# Mutating a minibinder against a Caudoviricetes coil containing protein

The target is a coil containing protein from unclassified Caudoviricetes, possibly a single domain of it.

Target sequence: MKQFIEWLKWSVYRIQVAKEMHIRFSGTWSFYECWSYAICFQCSYESMVQAGDKPIAVDDVEEEISCWND

Starting binder sequence: MMTKEEKEIAEAKKILASSIKKLKELAKDPTDAEAILSTAAKAFGQAYKYRDAGLDDLIEELIDVLEVLKENVEDKPAKHFVKRLIAQLKA

Predicted structure:
């Protein structure tokens, strides 16, 4: 039960990340590519939730993209 | 009777091994960014979910092929993605 609820919450967040990335890159990336990329947010998502924070997909995506050109 | 957990771990090993094999093939000519993303994401999902289930050898094998991909893939977002996965697997 608890594992399933956590999986659902992560799945919703992952989809939110993928949607935001797809909005920003719709001419370049398919949704499937965005969804694939979103897996790299899982570790930070779980750390934030464990710390009592609520991860915000739009903010997290903006931060990730800002790192691509360094 | 095999437990649900044991069946899930066996399936995870199978997916991880298969994904690593595919990643090794992609690493020979790492130009297909979509295949690299999808295959690496699939492997990482299993490795992360079952990281405490005795998969250390497969996870090391995954890290090794991702290091090769990191050095050789030219697509900048795909390279950054691979770098992110390596860092998390080593954490």
């Amino acid at each position: 039960m608890k594992q399933f609820i956590e999986w659902l919450k992560w799945s919703v967040y992952r989809i939110q990340v993928a949607k935001e990335m797809h909005i920003r890159f719709s001419g370049t990336w398919s949704f499937y590519e965005c969804w694939s990329y979103a897996i790299c947010f899982q570790c930070s998502y779980e750390s934030m939730v464990q710390a009592g924070d609520k991860p915000i997909a739009v903010d997290d995506v903006e931060e990730e993209i800002s790192c691509w050109n360094d | 009777m095999m437990t649900k957990e044991e069946k899930e771990i066996a399936e995870a090993k199978k997916i991880l091994a298969s994904s690593i094999k595919k990643l090794k093939e992609l690493a020979k000519d790492p130009t297909d960014a979509e295949a690299i993303l999808s295959t690496a994401a699939k492997a990482f999902g299993q490795a992360y979910k079952y990281r405490d289930a005795g998969l250390d050898d497969l996870i090391e094998e995954l890290i090794d092929v991702l290091e090769v991909l990191k050095e050789n893939v030219e697509d900048k977002p795909a390279k950054h993605f691979v770098k992110r996965l390596i860092a998390q697997l080593k954490a």

Nothing here is measured in a lab: the structures are computed, and a prediction model's rating of the interface decides each outcome.

## Round 1: A to Y at position 41, H to I at position 80

Q: In the binder, A41 on helix 2 rests against target S36 and I39, while H80 on helix 4 hydrogen-bonds to target E64 and touches W68. What happens when they become tyrosine and isoleucine?

A: Predicted binding is far weaker, and the starting design remains the parent sequence. No reliable binding arrangement emerges. Tyrosine may crowd the target helix and isoleucine cannot keep the hydrogen bond, but their effects cannot be separated.

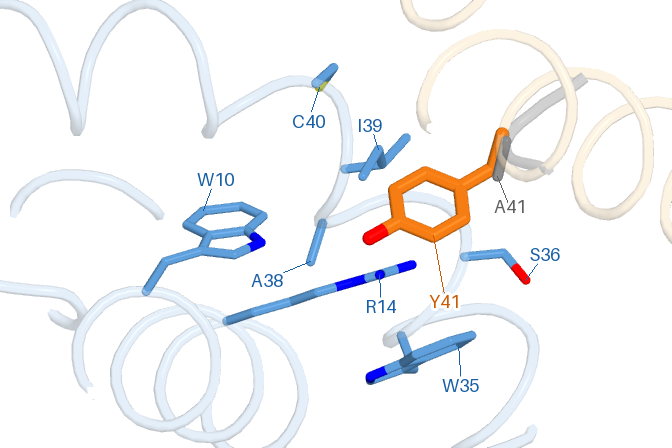
A to Y at position 41, overlaid on the earlier pose near target S36 and I39, with the old side chain gray, the new one orange and target residues blue. Each close-up shows one of several predicted models, with close polar atoms joined by dashes; a bond that most other predictions lack is treated as absent in the text.

## Round 2: A to L at position 41, Q to I at position 88

Q: Binder Q88, on helix 4, touches target C40 and C43 and hydrogen-bonds to the C40 backbone. How does isoleucine fare there, with leucine replacing A41 beside target S36 and I39?

A: The calculation strongly disfavors the pair and cannot place the binder with confidence. Extra bulk at position 41, the loss of glutamine's amide, or both could be responsible.

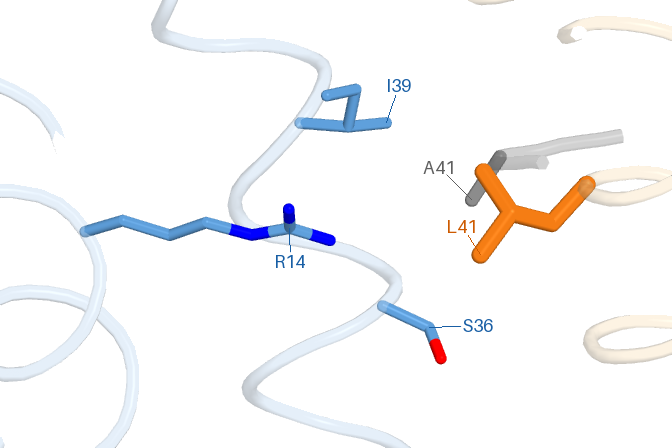
A to L at position 41, with target R14, S36 and I39.

## Round 3: L to R at position 37

Q: Binder L37, on helix 2, lies against target W29, E33 and Y37. What does a positively charged arginine do in its place?

A: This variant is a far better predicted binder and becomes the parent sequence. R37 still touches W29 and Y37 and forms a salt bridge with E33. Arginine probably fits well because its long stem can lie against aromatic rings while its tip reaches the acid. Elsewhere, binder K76 gains contact with target W68, and binder Q88 a hydrogen bond to the target C43 backbone. Binder S38 and R84 lose their packing against target Y32 and E64, respectively.

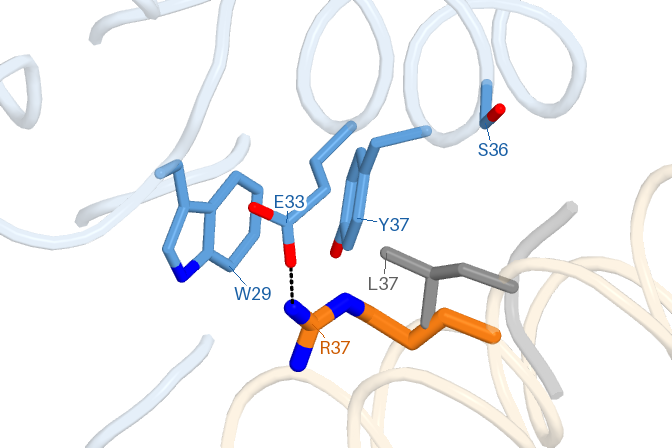
L to R at position 37, with target W29, E33, S36 and Y37.

## Round 4: A to M at position 41, H to W at position 80

Q: Binder A41 now touches target S36, and binder H80 still meets target E64 and W68. What follows from enlarging them to methionine and tryptophan?

A: The result is far inferior by the score, with no dependable model of the complex. Either side chain may be too large for its site, and tryptophan may be unable to reproduce histidine's hydrogen bond to E64.

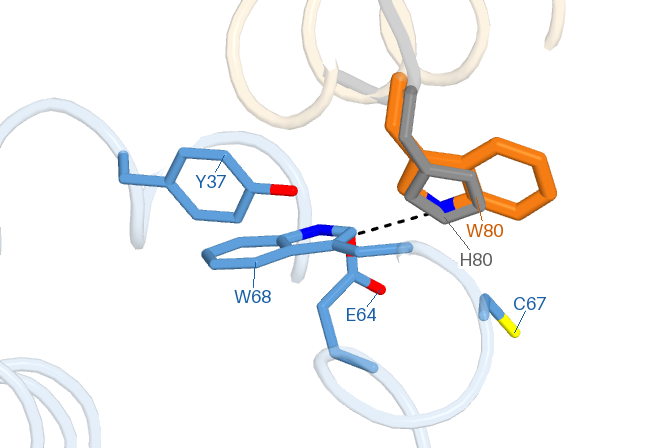
H to W at position 80, with target Y37, E64, C67 and W68.

## Round 5: K to W at position 76, R to M at position 84

Q: On binder helix 4, K76 touches target W68. Binder R84 forms a salt bridge with target E64, leans on C40 and hydrogen-bonds to its backbone. How do tryptophan and methionine compare?

A: Together they are predicted to be very harmful, and the binder's placement becomes uncertain. Removing two positive charges opposite an acidic target is a plausible cause, and methionine cannot replace arginine's polar bonds.

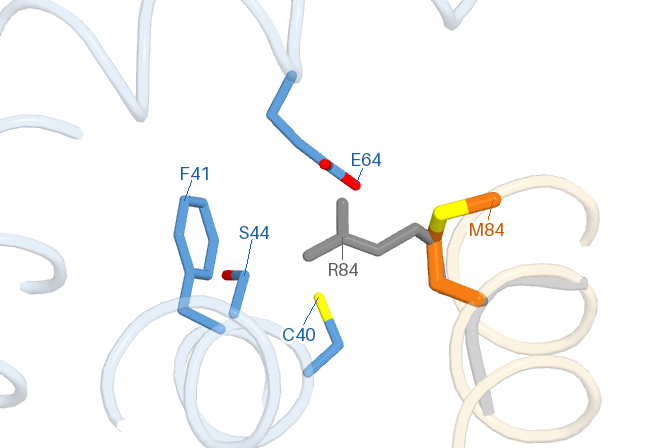
R to M at position 84, overlaid on the earlier pose near target C40 and E64.

## Round 6: L to I at position 16, R to I at position 37

Q: Binder L16, on helix 1, has no consistent contact with the target, whereas R37 engages target W29, E33 and Y37. What if both become isoleucine?

A: The pair is predicted to be harmless but brings no clear gain, so the parent sequence keeps L16 and R37. I16 stays out of the interface, and I37 sits against target S36 and Y37. Binder S38 regains target Y32, while the contacts that binder K76 and Q88 gained in round 3 disappear. The salt bridge seems dispensable here, perhaps because isoleucine's different packing compensates.

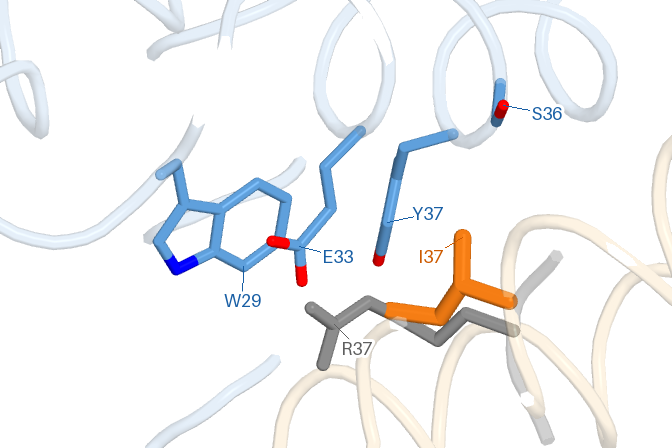
R to I at position 37, with target W29, E33, S36 and Y37.

## Round 7: R to L at position 37, F to Y at position 81

Q: Binder F81, on helix 4, nestles against target Y37, I39 and C40. What is the effect of tyrosine there, while R37, the partner of target E33, returns to leucine?

A: Predicted binding is much weaker, and the binder docks differently. L37 now meets target Y37, I39 and C40, while Y81 touches Y37 and C40 but not I39. Undoing round 3 could explain the decline, so the cost of tyrosine's added hydroxyl is unclear.

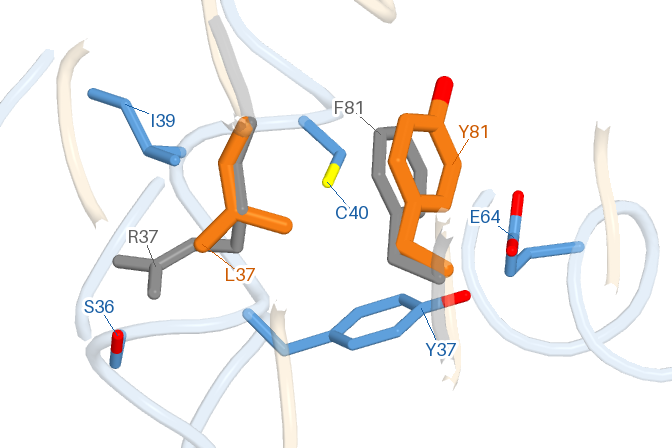
R to L at position 37 and F to Y at position 81, with the old binder overlaid on the new pose near target Y37, I39 and C40.

## Round 8: E to D at position 34, P to E at position 77

Q: Binder E34, on helix 2, touches the like-charged target E33. Binder P77, on helix 4, lies against target W29 and W68. How do aspartate at 34 and glutamate at 77 fare?

A: They make a much poorer predicted binder, which shifts on the target. D34 only grazes target T28 and E33, and E77 meets target F25 and W29, leaving W68. Binder R37 and S38 gain contacts around target T28 and E33, but binder R37, A41 and Y48 lose target Y37, S36 and Q42, respectively. A carboxylate may suit the two tryptophans less than proline's nonpolar ring does, though neither mutation is tested alone.

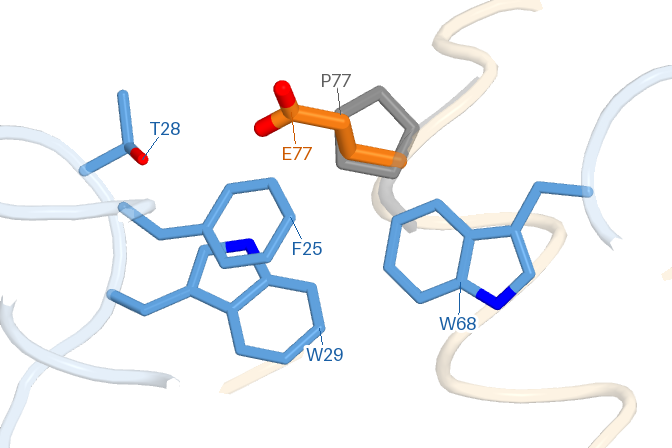
P to E at position 77, with the old binder overlaid on the new pose near target F25, W29 and W68.

## Round 9: M to S at position 1, F to M at position 44

Q: Binder M1 sits in a loop without lasting target contact, and F44, on helix 2, touches target I39. What do serine at 1 and methionine at 44 bring?

A: The calculation favors the pair, and both enter the parent sequence. S1 remains outside the interface, M44 keeps the I39 contact, and binder K76 and Q88 lose their round 3 additions. Flexible methionine might fit around I39 better than a rigid ring, but the contacts do not explain the gain or assign it to either mutation.

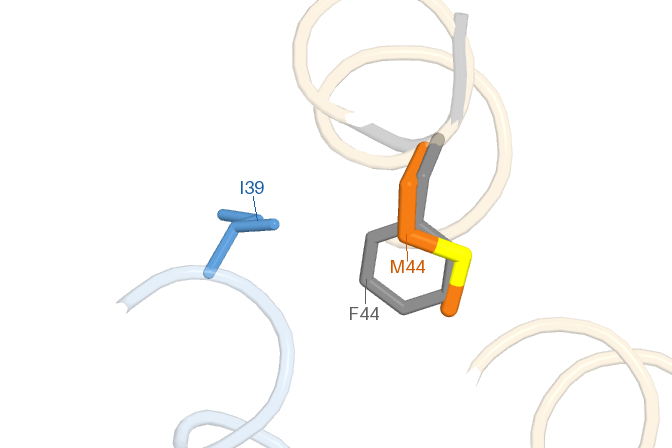
F to M at position 44, with target I39.

## Round 10: E to G at position 34

Q: Binder E34 still holds a negative charge against target E33. What happens when glycine removes the side chain?

A: Predicted binding is about the same, and the parent sequence stays. G34 hardly reaches E33. The repulsion may be minor, or its relief may be offset by lost packing and glycine's low helix propensity.

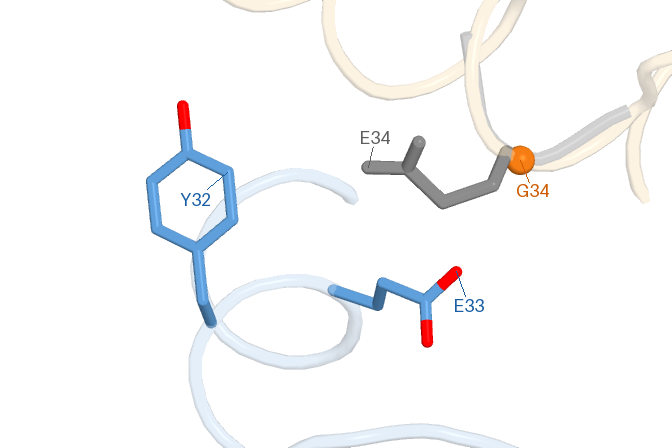
E to G at position 34, with target Y32 and E33.

## Round 11: K to E at position 76

Q: In this parent sequence, K76 only brushes target W68 and N69. Does reversing its charge matter?

A: The mutation is predicted to be very harmful. E76 still brushes W68, and binder Q88 gains packing against target C40, so direct contacts do not explain the loss. Longer-range repulsion is a likely cause, since this end of the target carries the acidic E64 and D70.

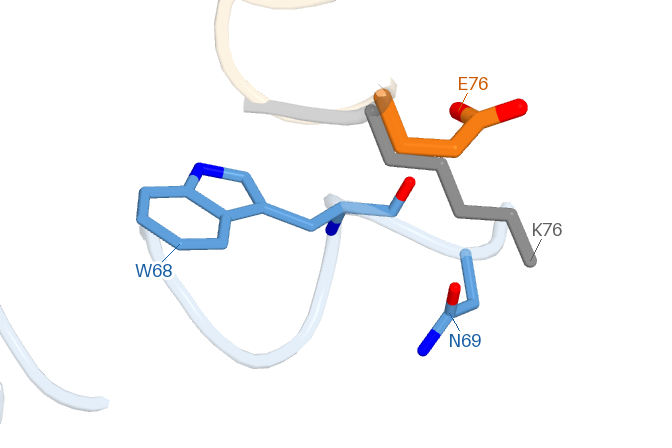
K to E at position 76, with target W68 and N69.

## Round 12: A to L at position 41

Q: The methyl group of binder A41 rests on target S36. How does leucine fare as the only mutation?

A: It is far inferior by the score and yields no trustworthy placement. Leucine alone is enough to cause a large loss. Along with the variants carrying tyrosine or methionine here, this suggests that the helices approach too closely for a large side chain.

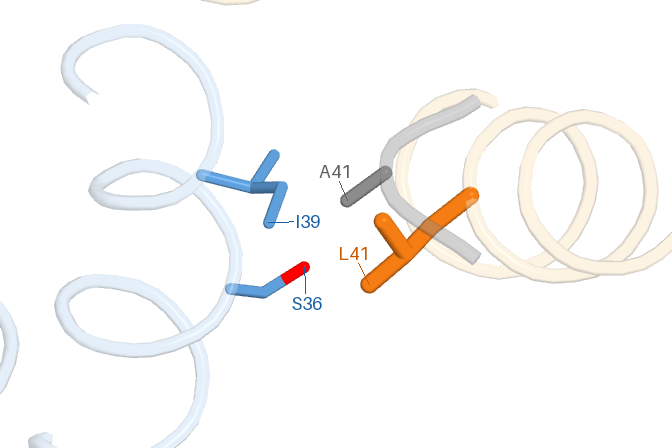
A to L at position 41, with target S36 and I39.

## Round 13: R to P at position 37, F to Y at position 81

Q: Binder R37 contacts target W29, E33 and Y37, and binder F81 contacts target Y37, I39 and C40. What comes of proline at 37 with tyrosine at 81?

A: The calculation strongly disfavors them and settles on no clear complex. Proline cannot form the salt bridge and may distort helix 2, while tyrosine may push a hydroxyl into a largely nonpolar patch.

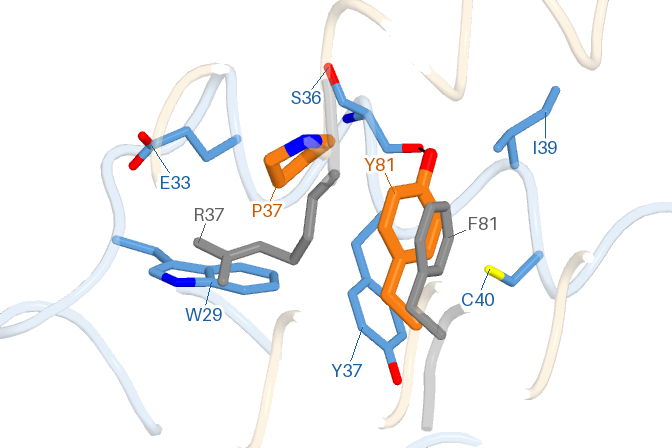
R to P at position 37 and F to Y at position 81, with target W29, E33, Y37, I39 and C40.

## Round 14: R to Y at position 84

Q: Binder R84 links the target's C40 backbone and E64 side chain. How does tyrosine compare?

A: Predicted binding is far weaker, leaving the docking unresolved. Like methionine in round 5, tyrosine offers bulk without charge, so the site probably needs arginine's positive, hydrogen-bonding tip.

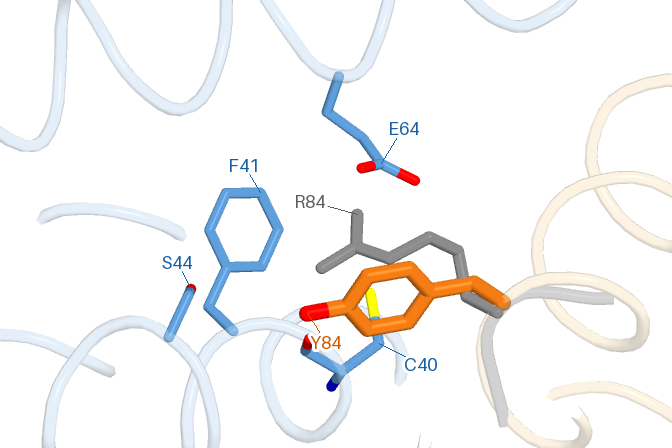
R to Y at position 84, overlaid on the earlier pose near target C40 and E64.

## Round 15: F to V at position 81

Q: The ring of binder F81 covers target Y37, I39 and C40. What does the smaller, still nonpolar valine do?

A: It gives a far poorer predicted binder with no convincing placement. Valine is probably too short to fill the space, and its branching near the backbone is also less suited to a helix.

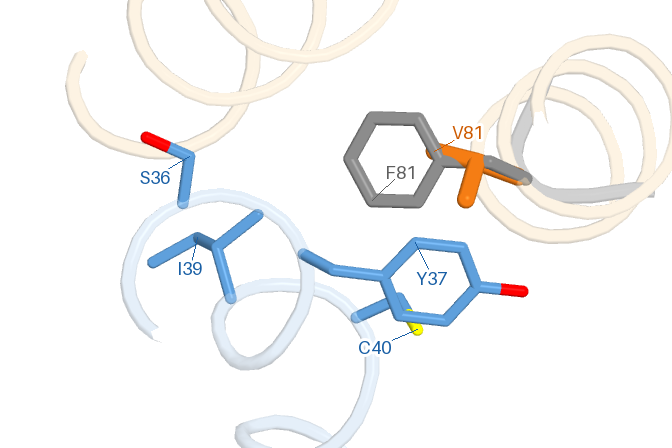
F to V at position 81, overlaid on the earlier pose near target Y37, I39 and C40.

## Round 16: K to N at position 76, P to M at position 77

Q: Binder K76 skims target W68 and N69, and binder P77 sits against target W29 and W68. What if they become asparagine and methionine?

A: The variant is much inferior by the score, and its contacts cannot be read reliably. The lost positive charge, a longer side chain against the tryptophans, or both may be to blame.

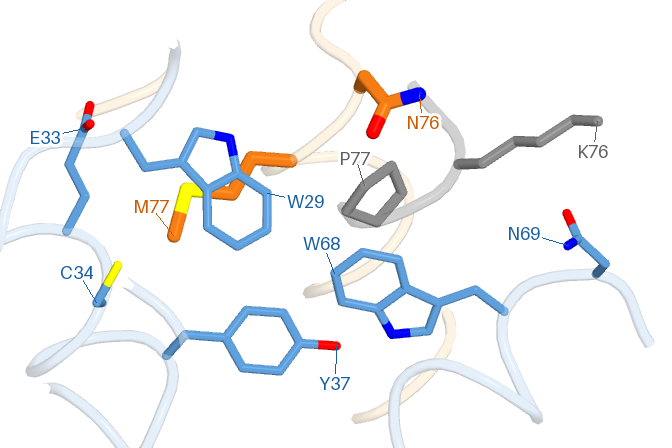
K to N at position 76 and P to M at position 77, with target W29, W68 and N69.

## Round 17: E to G at position 34, S to V at position 38

Q: Binder S38, on helix 2, makes only glancing contact with target Y32 and S36. How does valine fare there, with glycine replacing E34 beside target E33?

A: Predicted binding is stronger, and both mutations join the parent sequence. V38 presses against target Y32 and E33, while G34 scarcely meets E33. Glycine alone changes little in round 10, so the gain points to valine, at least alongside G34. Its methyl groups probably cover the Y32 ring better than serine can.

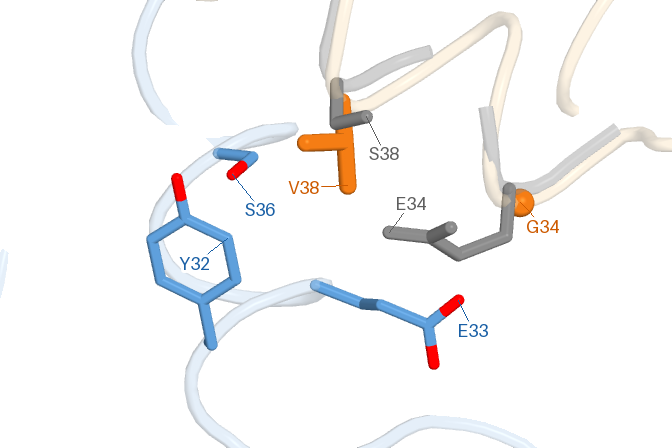
E to G at position 34 and S to V at position 38, with target Y32, E33 and S36.

## Round 18: Y to S at position 48, P to L at position 77

Q: Binder Y48, on helix 2, touches target Q42 and E46 and hydrogen-bonds to E46. What results from serine there, with leucine replacing P77 against target W29 and W68?

A: The pair is predicted to be very harmful, and no well-defined complex emerges. Serine is likely too short to reach E46, and leucine may fit the tryptophans poorly. Their shares of the loss are unknown.

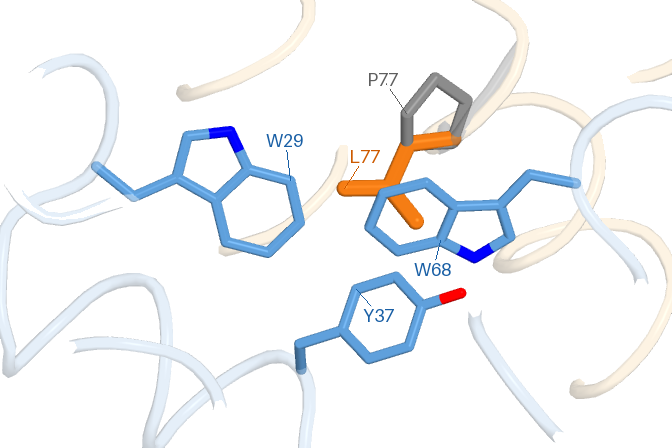
P to L at position 77, overlaid on the earlier pose near target W29, Y37 and W68.

## Round 19: K to F at position 76

Q: Binder K76 now touches target N69 and hydrogen-bonds to it. What does phenylalanine do here, close to target W68?

A: Predicted binding is weaker, so lysine stays. F76 only grazes W68, and binder H80 loses contact with target C67. The ring apparently gains too little packing to repay the lost charge and hydrogen bond.

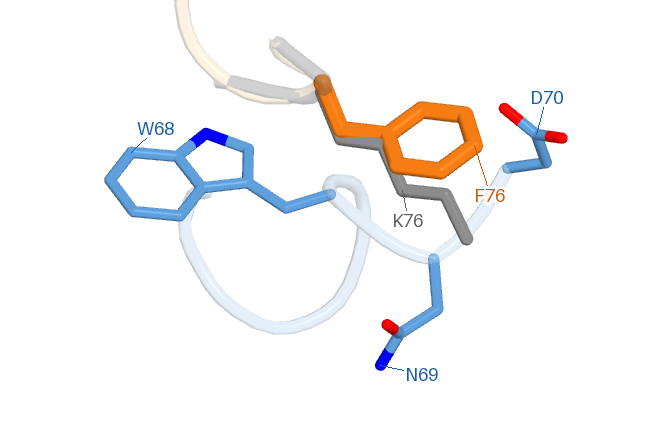
K to F at position 76, with target W68, N69 and D70.

## What the target wants from a binder

The best design is the round 17 variant, a far better predicted binder than the start, with a confidently modelled interface. It carries M to S at position 1, E to G at position 34, L to R at position 37, S to V at position 38 and F to M at position 44.

Final sequence: SMTKEEKEIAEAKKILASSIKKLKELAKDPTDAGAIRVTAAKAMGQAYKYRDAGLDDLIEELIDVLEVLKENVEDKPAKHFVKRLIAQLKA

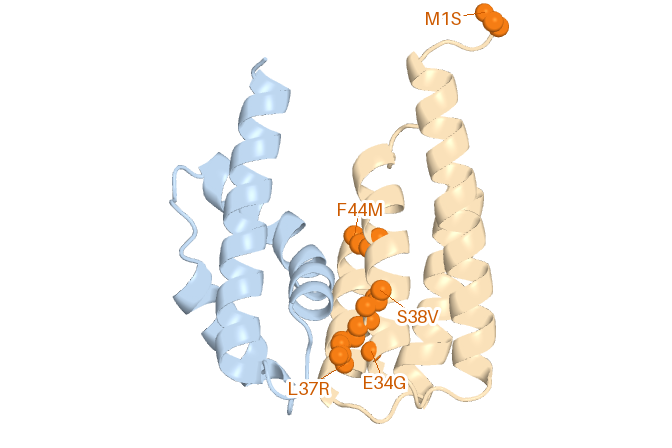
The final complex, with the target pale blue, the binder pale orange and the side chains that differ from the start as orange spheres.

Binder helices 2 and 4 carry the interface. On helix 2, the predictions favor arginine at 37 against target W29, E33 and Y37, although a variant with isoleucine does about as well. They favor a compact nonpolar valine at 38 beside target Y32, and a small alanine at 41 against target S36. Methionine at 44 on target I39 and tyrosine at 48 reaching target E46 are supported only by paired mutations.

On helix 4, the predictions favor a positive lysine at 76 near the target's acidic end, phenylalanine at 81 over target Y37, I39 and C40, and arginine at 84 joining target C40 and E64. Proline at 77 against the target's tryptophans and the hydrogen-bonding binder residues H80 and Q88 seem worth keeping, though none is mutated alone. Binder L85 touches target C40 and is untested.

The clearest things to avoid, by these predictions, are bulk at binder position 41, a negative charge at 76, a short side chain at 81 and the loss of arginine at 84. Leucine at 37 is also disfavored, as are the variants that trade the polar contacts of helix 4 for nonpolar bulk.